# Tuning a minibinder against 2-epi-5-epi-valiolone epimerase

The target is 2-epi-5-epi-valiolone epimerase from the Terrabacteria group.

Target sequence: MRAISGQRSVISKKGYALPGNTEDNYPMTLQARYVHTNLIAHDWHALANFYQRVFGCVPVLPERDLSGPIMEAGTGVPGVHLRGMHLRLPGYGDTGPTLEIFNYNLMEDRPTTAVNRPGFGHIAFAVDDVPAARETVLTAGGRAVGEVVTVQIASGAQVTWCYVTDPEGNVIELQAWSK

Starting binder: SQEAFEERLELILESAERMLESFVEENKEDAEEKFEDKMADLEKSLMDSIKQYLIEQGVPPEEFDEEAIRENVDELLEELREHFEELMAELKAQ

Co-folded model of the target and the binder:
């Protein structure tokens, strides 16, 4: 009987399968699907209209009007009353992620806009024409942050991009890739 | 459940009616000219809204009954057309 005496070559040639999955040493990896990014707005209706007009986001009804003990427990905000809406972001079909825009009855002050402030920095939209899209944002009540720039990367591809803000001061990147 | 779905549709319809009321208030007599574009926008929102309910109920997208969704949206759009006609009649009576 030479089950192990042919040593490793006999075992390898017989195609022995590992008899089970080896366990990871890490605690766990969650199964997750990205569903939305939230924005808090002083005027949620105006901000939602901005994203609809400028980026073609699509309202996901019904409007939210939420308060009571469950909302207090979930948010940690005593006396909370929040209103707003989800908007479907463009480009991923009608089951893709949303932009969730809320207003709270009680809100903390917003720090001044800075592209390099720690936290959620910006969201980005790919557009056909960055200078034209920038002008559309500015006309709709947004602000410029910097200039339009073009960078060539090692592959020979180019990205043209800029930063702007929406009317509430949230940073948006506009980008276009070309060859 | 069917009852939960119908409650959600009632909320969706009420929201869409408020959007249509705002549209008429903002556009006044011009609303008739812009109405079909507005209804196309509402149609997209209604489709997404019903699909979002199904997502919340754990229905995978490949199991959506697209024909039933279409039929529900068509019924809601008919309700919204009737609501629009009432709003325009009220506007013109003033």
């Amino acid at each position: 009987m030479r089950a192990i005496s042919g040593q490793r070559s006999v075992i390898s040639k017989k195609g022995y399968a590992l008899p089970g999955n080896t366990e990871d040493n890490y605690p766990m990896t969650l199964q997750a699907r990205y569903v939305h990014t939230n924005l808090i707005a002083h005027d949620w209706h105006a901000l939602a209209n901005f994203y609809q007009r400028v980026f073609g986001c699509v309202p996901v009804l019904p409007e939210r009007d939420l308060s009571g003990p469950i909302m207090e427990a979930g948010t940690g905000v005593p006396g909370v009353h929040l209103r707003g809406m989800h908007l479907r972001l463009p480009g991923y079909g009608d089951t893709g992620p949303t932009l969730e825009i809320f207003n709270y009855n009680l809100m903390e002050d917003r720090p001044t806009t800075a592209v390099n402030r720690p936290g959620f920095g910006h969201i980005a939209f790919a557009v056909d024409d960055v200078p034209a899209a920038r002008e559309t944002v500015l006309t709709a009540g947004g602000r410029a942050v910097g200039e339009v720039v073009t960078v060539q990367i090692a592959s020979g591809a180019q990205v043209t991009w800029c930063y702007v803000t929406d009317p509430e001061g949230n940073v948006i990147e506009l980008q276009a890739w070309s060859k | 459940s069917q009852e939960a779905f119908e409650e959600r549709l009632e909320l969706i319809l009420e929201s869409a009616e408020r959007m249509l009321e705002s549209f008429v208030e903002e556009n006044k007599e011009d609303a008739e000219e812009k109405f079909e574009d507005k209804m196309a926008d509402l149609e997209k929102s209604l489709m997404d809204s019903i699909k979002q309910y199904l997502i919340e109920q754990g229905v995978p997208p490949e199991e959506f009954d697209e024909e039933a969704i279409r039929e529900n949206v068509d019924e809601l759009l008919e309700e919204l057309r009737e609501h629009f006609e009432e709003l325009m009649a009220e506007l013109k009576a003033q």

All structures and binding outcomes here are computer predictions, not measurements.

## Helices 1 and 3

The first design makes two swaps in the binder, Phe23Trp in helix 1 and Ala68Gly in helix 3. The starting binder has no reliable pose, so the old residues have no contacts to describe. It would seem that the pair raises predicted affinity, and this design becomes the baseline. The binder now docks convincingly, yet neither new residue steadily touches the target, so contacts do not explain the gain.

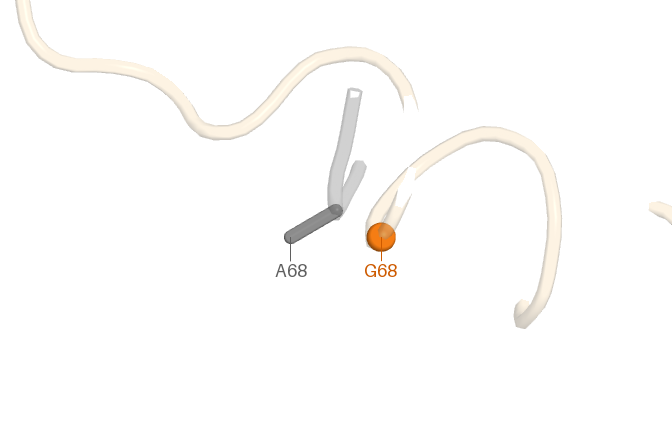
Ala68Gly, with no target residue near enough to draw; close-ups show old side chains in gray, new ones in orange and target residues in blue. Each close-up shows one of several predicted models, with close polar atoms joined by dashes; a bond that most other predictions lack is treated as absent in the text.

## Along the target's Pro59 to Glu63 loop

Next come Ser15Pro and Ser45Gly. The binder's Ser15 rests against target Leu61, Pro62 and Glu63 and hydrogen-bonds to the Glu63 backbone. Its Ser45, in helix 2, lies on target Pro59 and bonds to that backbone. The modelled binder is far looser than the baseline and has no dependable pose. Both hydroxyls are gone, and proline and glycine tend to destabilize helices, so either swap could be responsible.

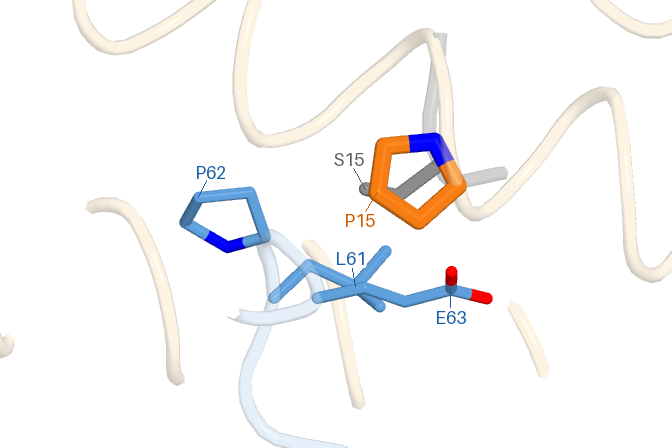
Ser15Pro overlaid on the baseline pose, beside target Leu61, Pro62 and Glu63.

Gln52Glu changes a binder residue that sits against target Val60 and hydrogen-bonds to target Arg88. Predicted affinity goes down, and the docking becomes uncertain. A salt bridge to Arg88 might look attractive, but target Asp94 is in the same region and may make another negative charge unwelcome.

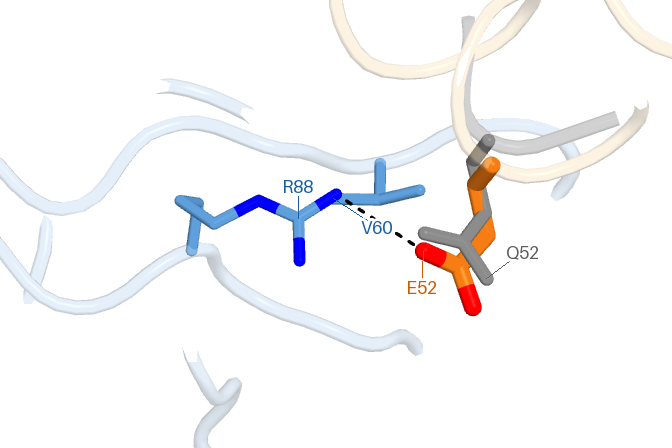
Gln52Glu with target Val60 and Arg88.

Another design combines Ser49Trp, Lys51Tyr and Gln52Asp. The binder's Ser49 touches target Leu61 and bonds to its backbone, Lys51 forms a salt bridge with target Asp94, and Gln52 reaches Val60 and Arg88 as before. With these swaps, the binder is expected to hold the target far less firmly. No clear pose emerges, plausibly because three polar contacts are disturbed at once.

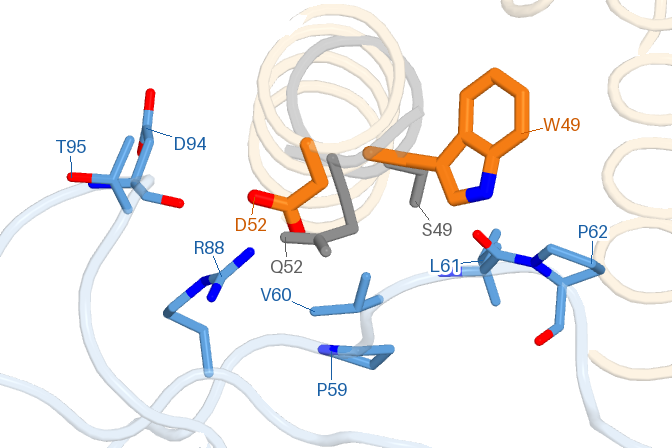
Ser49Trp and Gln52Asp overlaid on the baseline pose, near target Pro59 to Pro62, Arg88, Asp94 and Thr95.

Ser45Thr adds a methyl group to the serine that bonds to target Pro59. This appears to leave computed affinity where it was, and the baseline stays. The pose shifts, and Thr45 touches target Pro59 and Leu61 without the hydrogen bond. The extra packing may offset that loss.

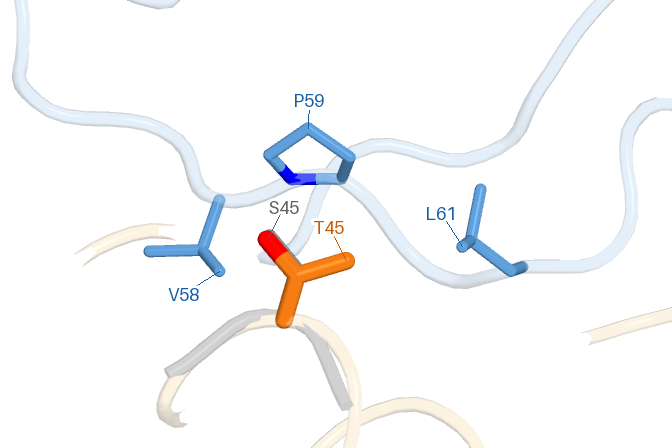
Ser45Thr with target Val58, Pro59 and Leu61.

Ser45Tyr puts an aromatic ring at the same Pro59 contact. The prediction is a much looser binder than the baseline, with no settled pose. Tyrosine keeps a hydroxyl but carries it much farther out, and its ring probably cannot fit where the helix runs close to the target backbone.

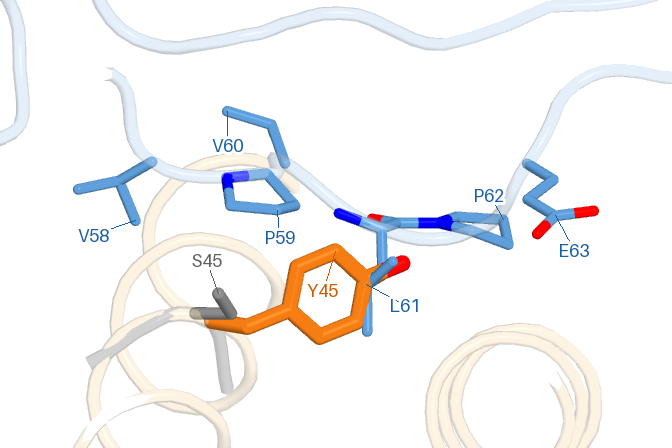
Ser45Tyr overlaid on the baseline pose, against target Val58 to Glu63.

Ser15His, Arg18Asp and Leu46Tyr arrive together. In the baseline, Ser15 bonds to the backbone of target Glu63, Arg18 forms a salt bridge with its side chain, and Leu46 only grazes target Leu61. Computed affinity drops sharply, and no trustworthy pose remains. Aspartate would likely repel Glu63, though crowding by either new ring could matter too.

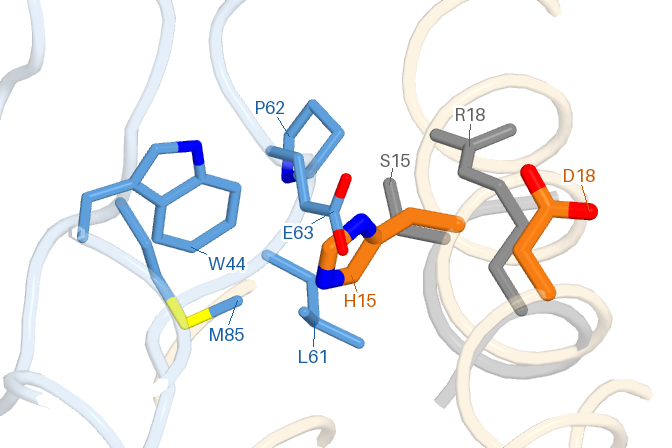
Ser15His and Arg18Asp overlaid on the baseline pose, with target Trp44, Leu61, Pro62, Glu63 and Met85.

The next design carries Ala16Arg, Met19Gln and Ser45Ile. The binder's Ala16 brushes target Leu61, Met19 lies across Pro59 and Leu61, and Ser45 bonds to Pro59. With this trio, the modelled binder holds the target less firmly and cannot be placed with confidence. Polar groups beside a hydrophobic patch may be costly, as may a bulkier residue at 45.

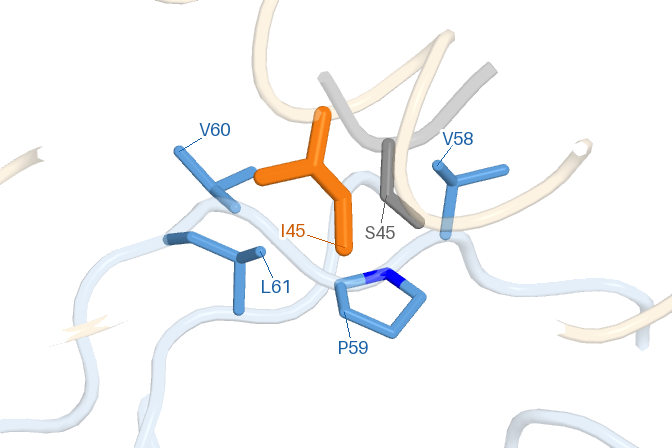
Ser45Ile overlaid on the baseline pose, next to target Val58 to Leu61.

Ser15Tyr and Arg18Tyr replace both binder residues that engage target Glu63. It would seem that they lower predicted affinity greatly, again leaving the pose unresolved. The charge pair is gone, and tyrosine may be too large for position 15. That serine is not swapped alone in these designs, so its share is uncertain.

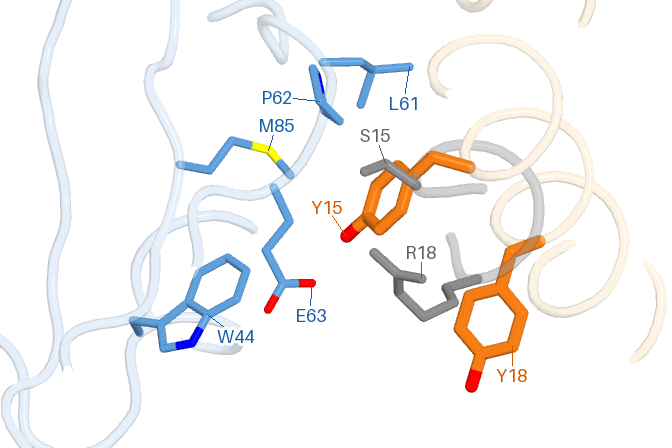
Ser15Tyr and Arg18Tyr with target Trp44, Leu61, Pro62, Glu63 and Met85.

## Around the target's Val58, Pro59 and Val60

Met19Leu, Asp41Phe and Glu56Asp form the next design. The binder's Met19 covers target Pro59 and Leu61, while Asp41 and Glu56 make no lasting contact. The result is a binder predicted to be far tighter, and all three swaps enter the baseline.

The pose shifts. Leu19 keeps both contacts and adds target Met85, Phe41 settles against the target's Gln52, Val58 and Pro59, and Asp56 stays clear. The binder's Lys44, Lys51 and Ile55 lose their packing on target Val58, Asp94 and Thr95, respectively. Added hydrophobic burial probably outweighs these losses, though no single swap can claim the credit.

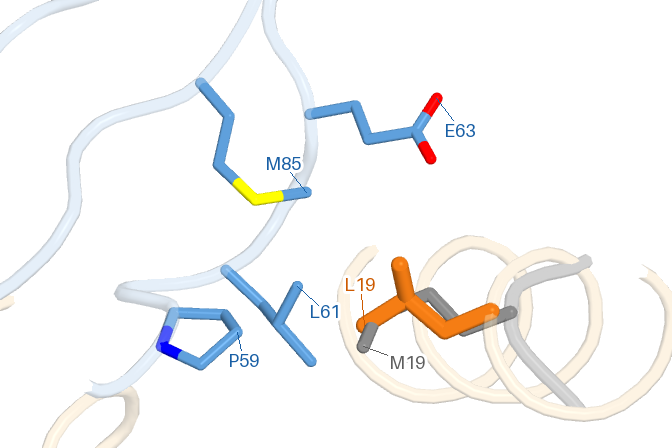
Met19Leu with target Pro59, Leu61, Glu63 and Met85.

Asp48Val replaces a binder residue that forms a salt bridge with target Arg88 and also presses against Asp94. Predicted affinity goes up, and the swap joins the baseline. Val48 nestles against target Val58, Val60 and Asp94. The binder's Lys51 and Ile55 regain their packing and its Pro61 reaches target Thr95, while Leu19 leaves Met85 and Phe41 leaves Val58. Giving up a salt bridge can pay, here probably because valine suits its hydrophobic neighbors and removes a negative charge beside Asp94.

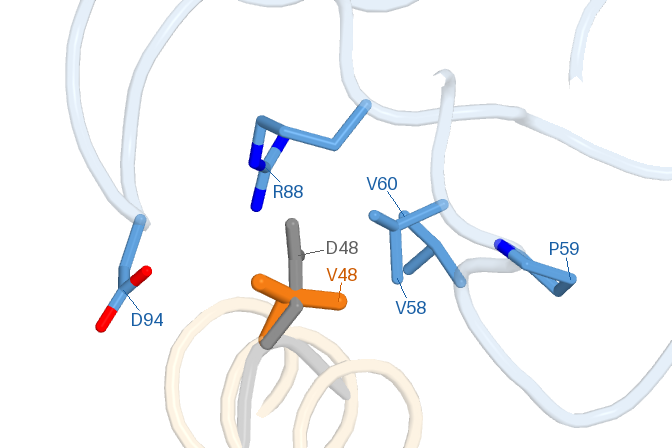
Asp48Val in superposed binders, with target Val58, Pro59, Val60, Arg88 and Asp94.

## The contact patch and its surroundings

Leu87Tyr alters a helix 3 position with no stable target contact. With this swap, the binder is expected to hold the target about as firmly, so the baseline stays. Tyr87 also misses the target, which likely explains the indifference, although Val48 loses touch with target Val58.

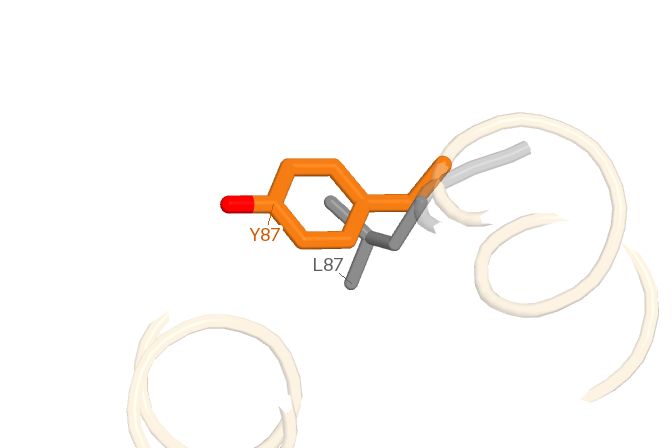
Leu87Tyr, with no target residue near enough to draw.

Phe41Met, Lys44Phe and Val59Leu follow. The binder's Phe41 rests on target Gln52 and Pro59, Lys44 skims target Val58, and Val59, in a binder loop, makes no steady contact. These swaps appear to leave modelled affinity much lower. Phe44 does reach Val58, but Met41 and Leu59 find no partner. The pose moves, costing Ser45 its packing on Pro59 and Val48 its packing on Val58 and Val60. One new contact seems a poor exchange for those lost.

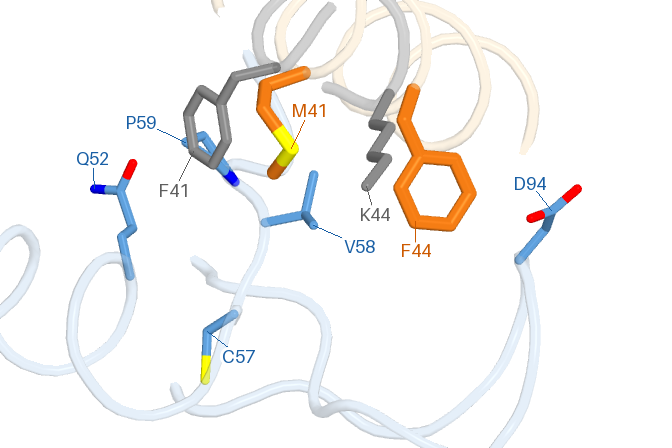
Phe41Met and Lys44Phe with target Gln52, Cys57, Val58, Pro59 and Asp94.

Ile12Leu changes the branching of a helix 1 side chain that leans on target Leu61. The computed binder is looser than the baseline. Leu12 still touches Leu61, but Ser15 loses its bond to the Glu63 backbone and Arg18 loses its salt bridge. The binder's Arg8 also moves away from the like-charged target Arg64, evidently without compensating. Isoleucine's shape may position the helix for its polar contacts.

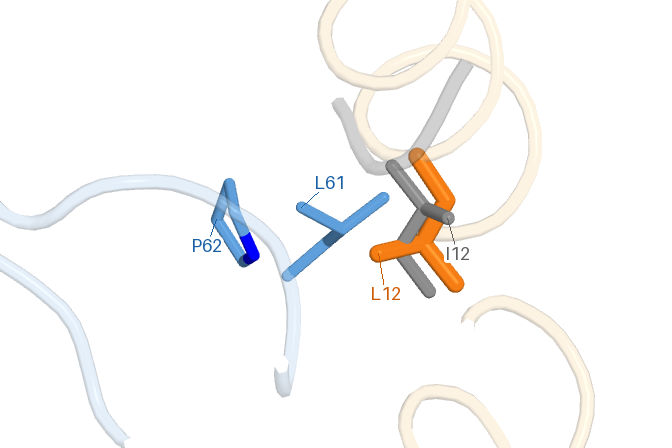
Ile12Leu with target Leu61 and Pro62.

Glu25Gln neutralizes a helix 1 residue that has no consistent contact with the target. Predicted affinity stays about level, and the swap is not kept. Gln25 makes no contact either, so the charge here probably matters little.

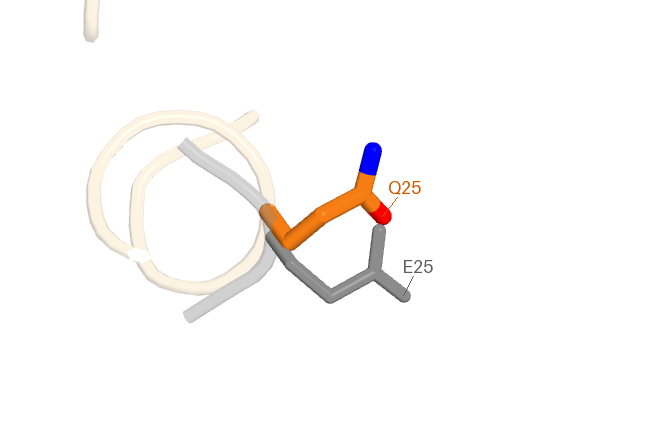
Glu25Gln, with no target residue near enough to draw.

Glu21Lys and Lys38Glu reverse two binder charges, neither in steady contact with the target. With both, the modelled binder holds the target about as firmly, and the baseline is unchanged. The new side chains also stay off the interface, which likely accounts for the result.

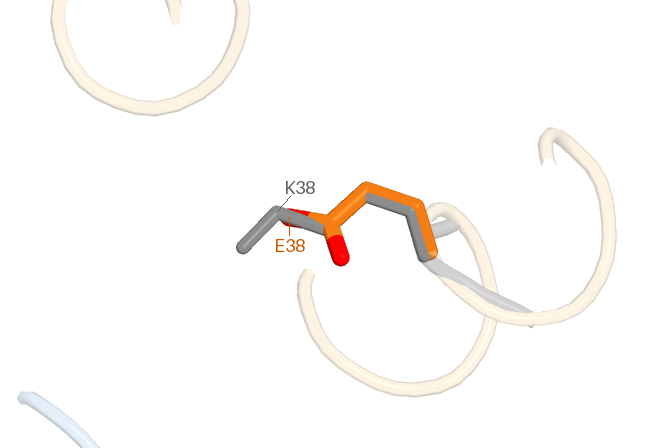
Lys38Glu, with no target residue near enough to draw.

## What the target wants from a binder

The best design carries Phe23Trp, Ala68Gly, Met19Leu, Asp41Phe, Glu56Asp and Asp48Val. It has a confident modelled interface and is predicted to bind far better than the start.

Final binder: SQEAFEERLELILESAERLLESWVEENKEDAEEKFEDKMAFLEKSLMVSIKQYLIDQGVPPEEFDEEGIRENVDELLEELREHFEELMAELKAQ

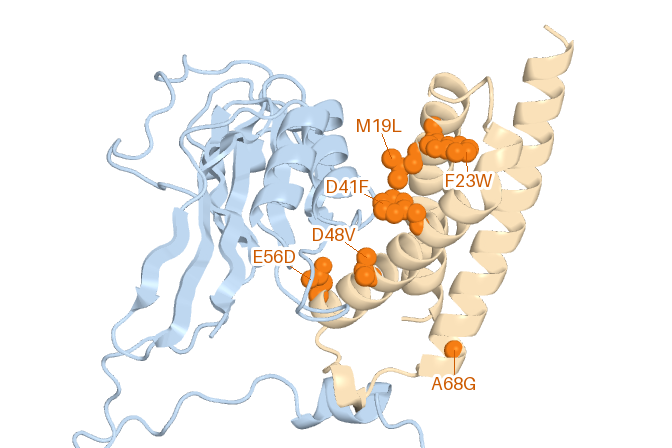
The final complex, with the target pale blue, the binder pale orange and side chains that differ from the start as orange spheres.

The predictions favor hydrophobic cover for the target's Val58 to Leu61 stretch, with binder Ile12 and Leu19 on Leu61, Leu19 and Phe41 on Pro59, and Val48 on Val58 and Val60. Between these they favor small residues, with serines at 15, 45 and 49 bonding to the target backbone, although threonine is tolerated at 45.

Around that patch, the favored designs pair binder Arg18 with target Glu63, Lys51 with Asp94, and a neutral Gln52 with Arg88. The binder's Ile55, Pro61 and Phe64 gather on target Thr95.

The predictions argue against an aromatic ring at 45, acids at 48 or 52, and even leucine at 12. On the weaker evidence of combined swaps, they also discourage bulk at 15 and 49, helix breakers at the serine contacts, a polar residue at 19, and loss of Arg18, Phe41 or Lys51. The swaps tried at 21, 25, 38 and 87, away from the target, make little computed difference.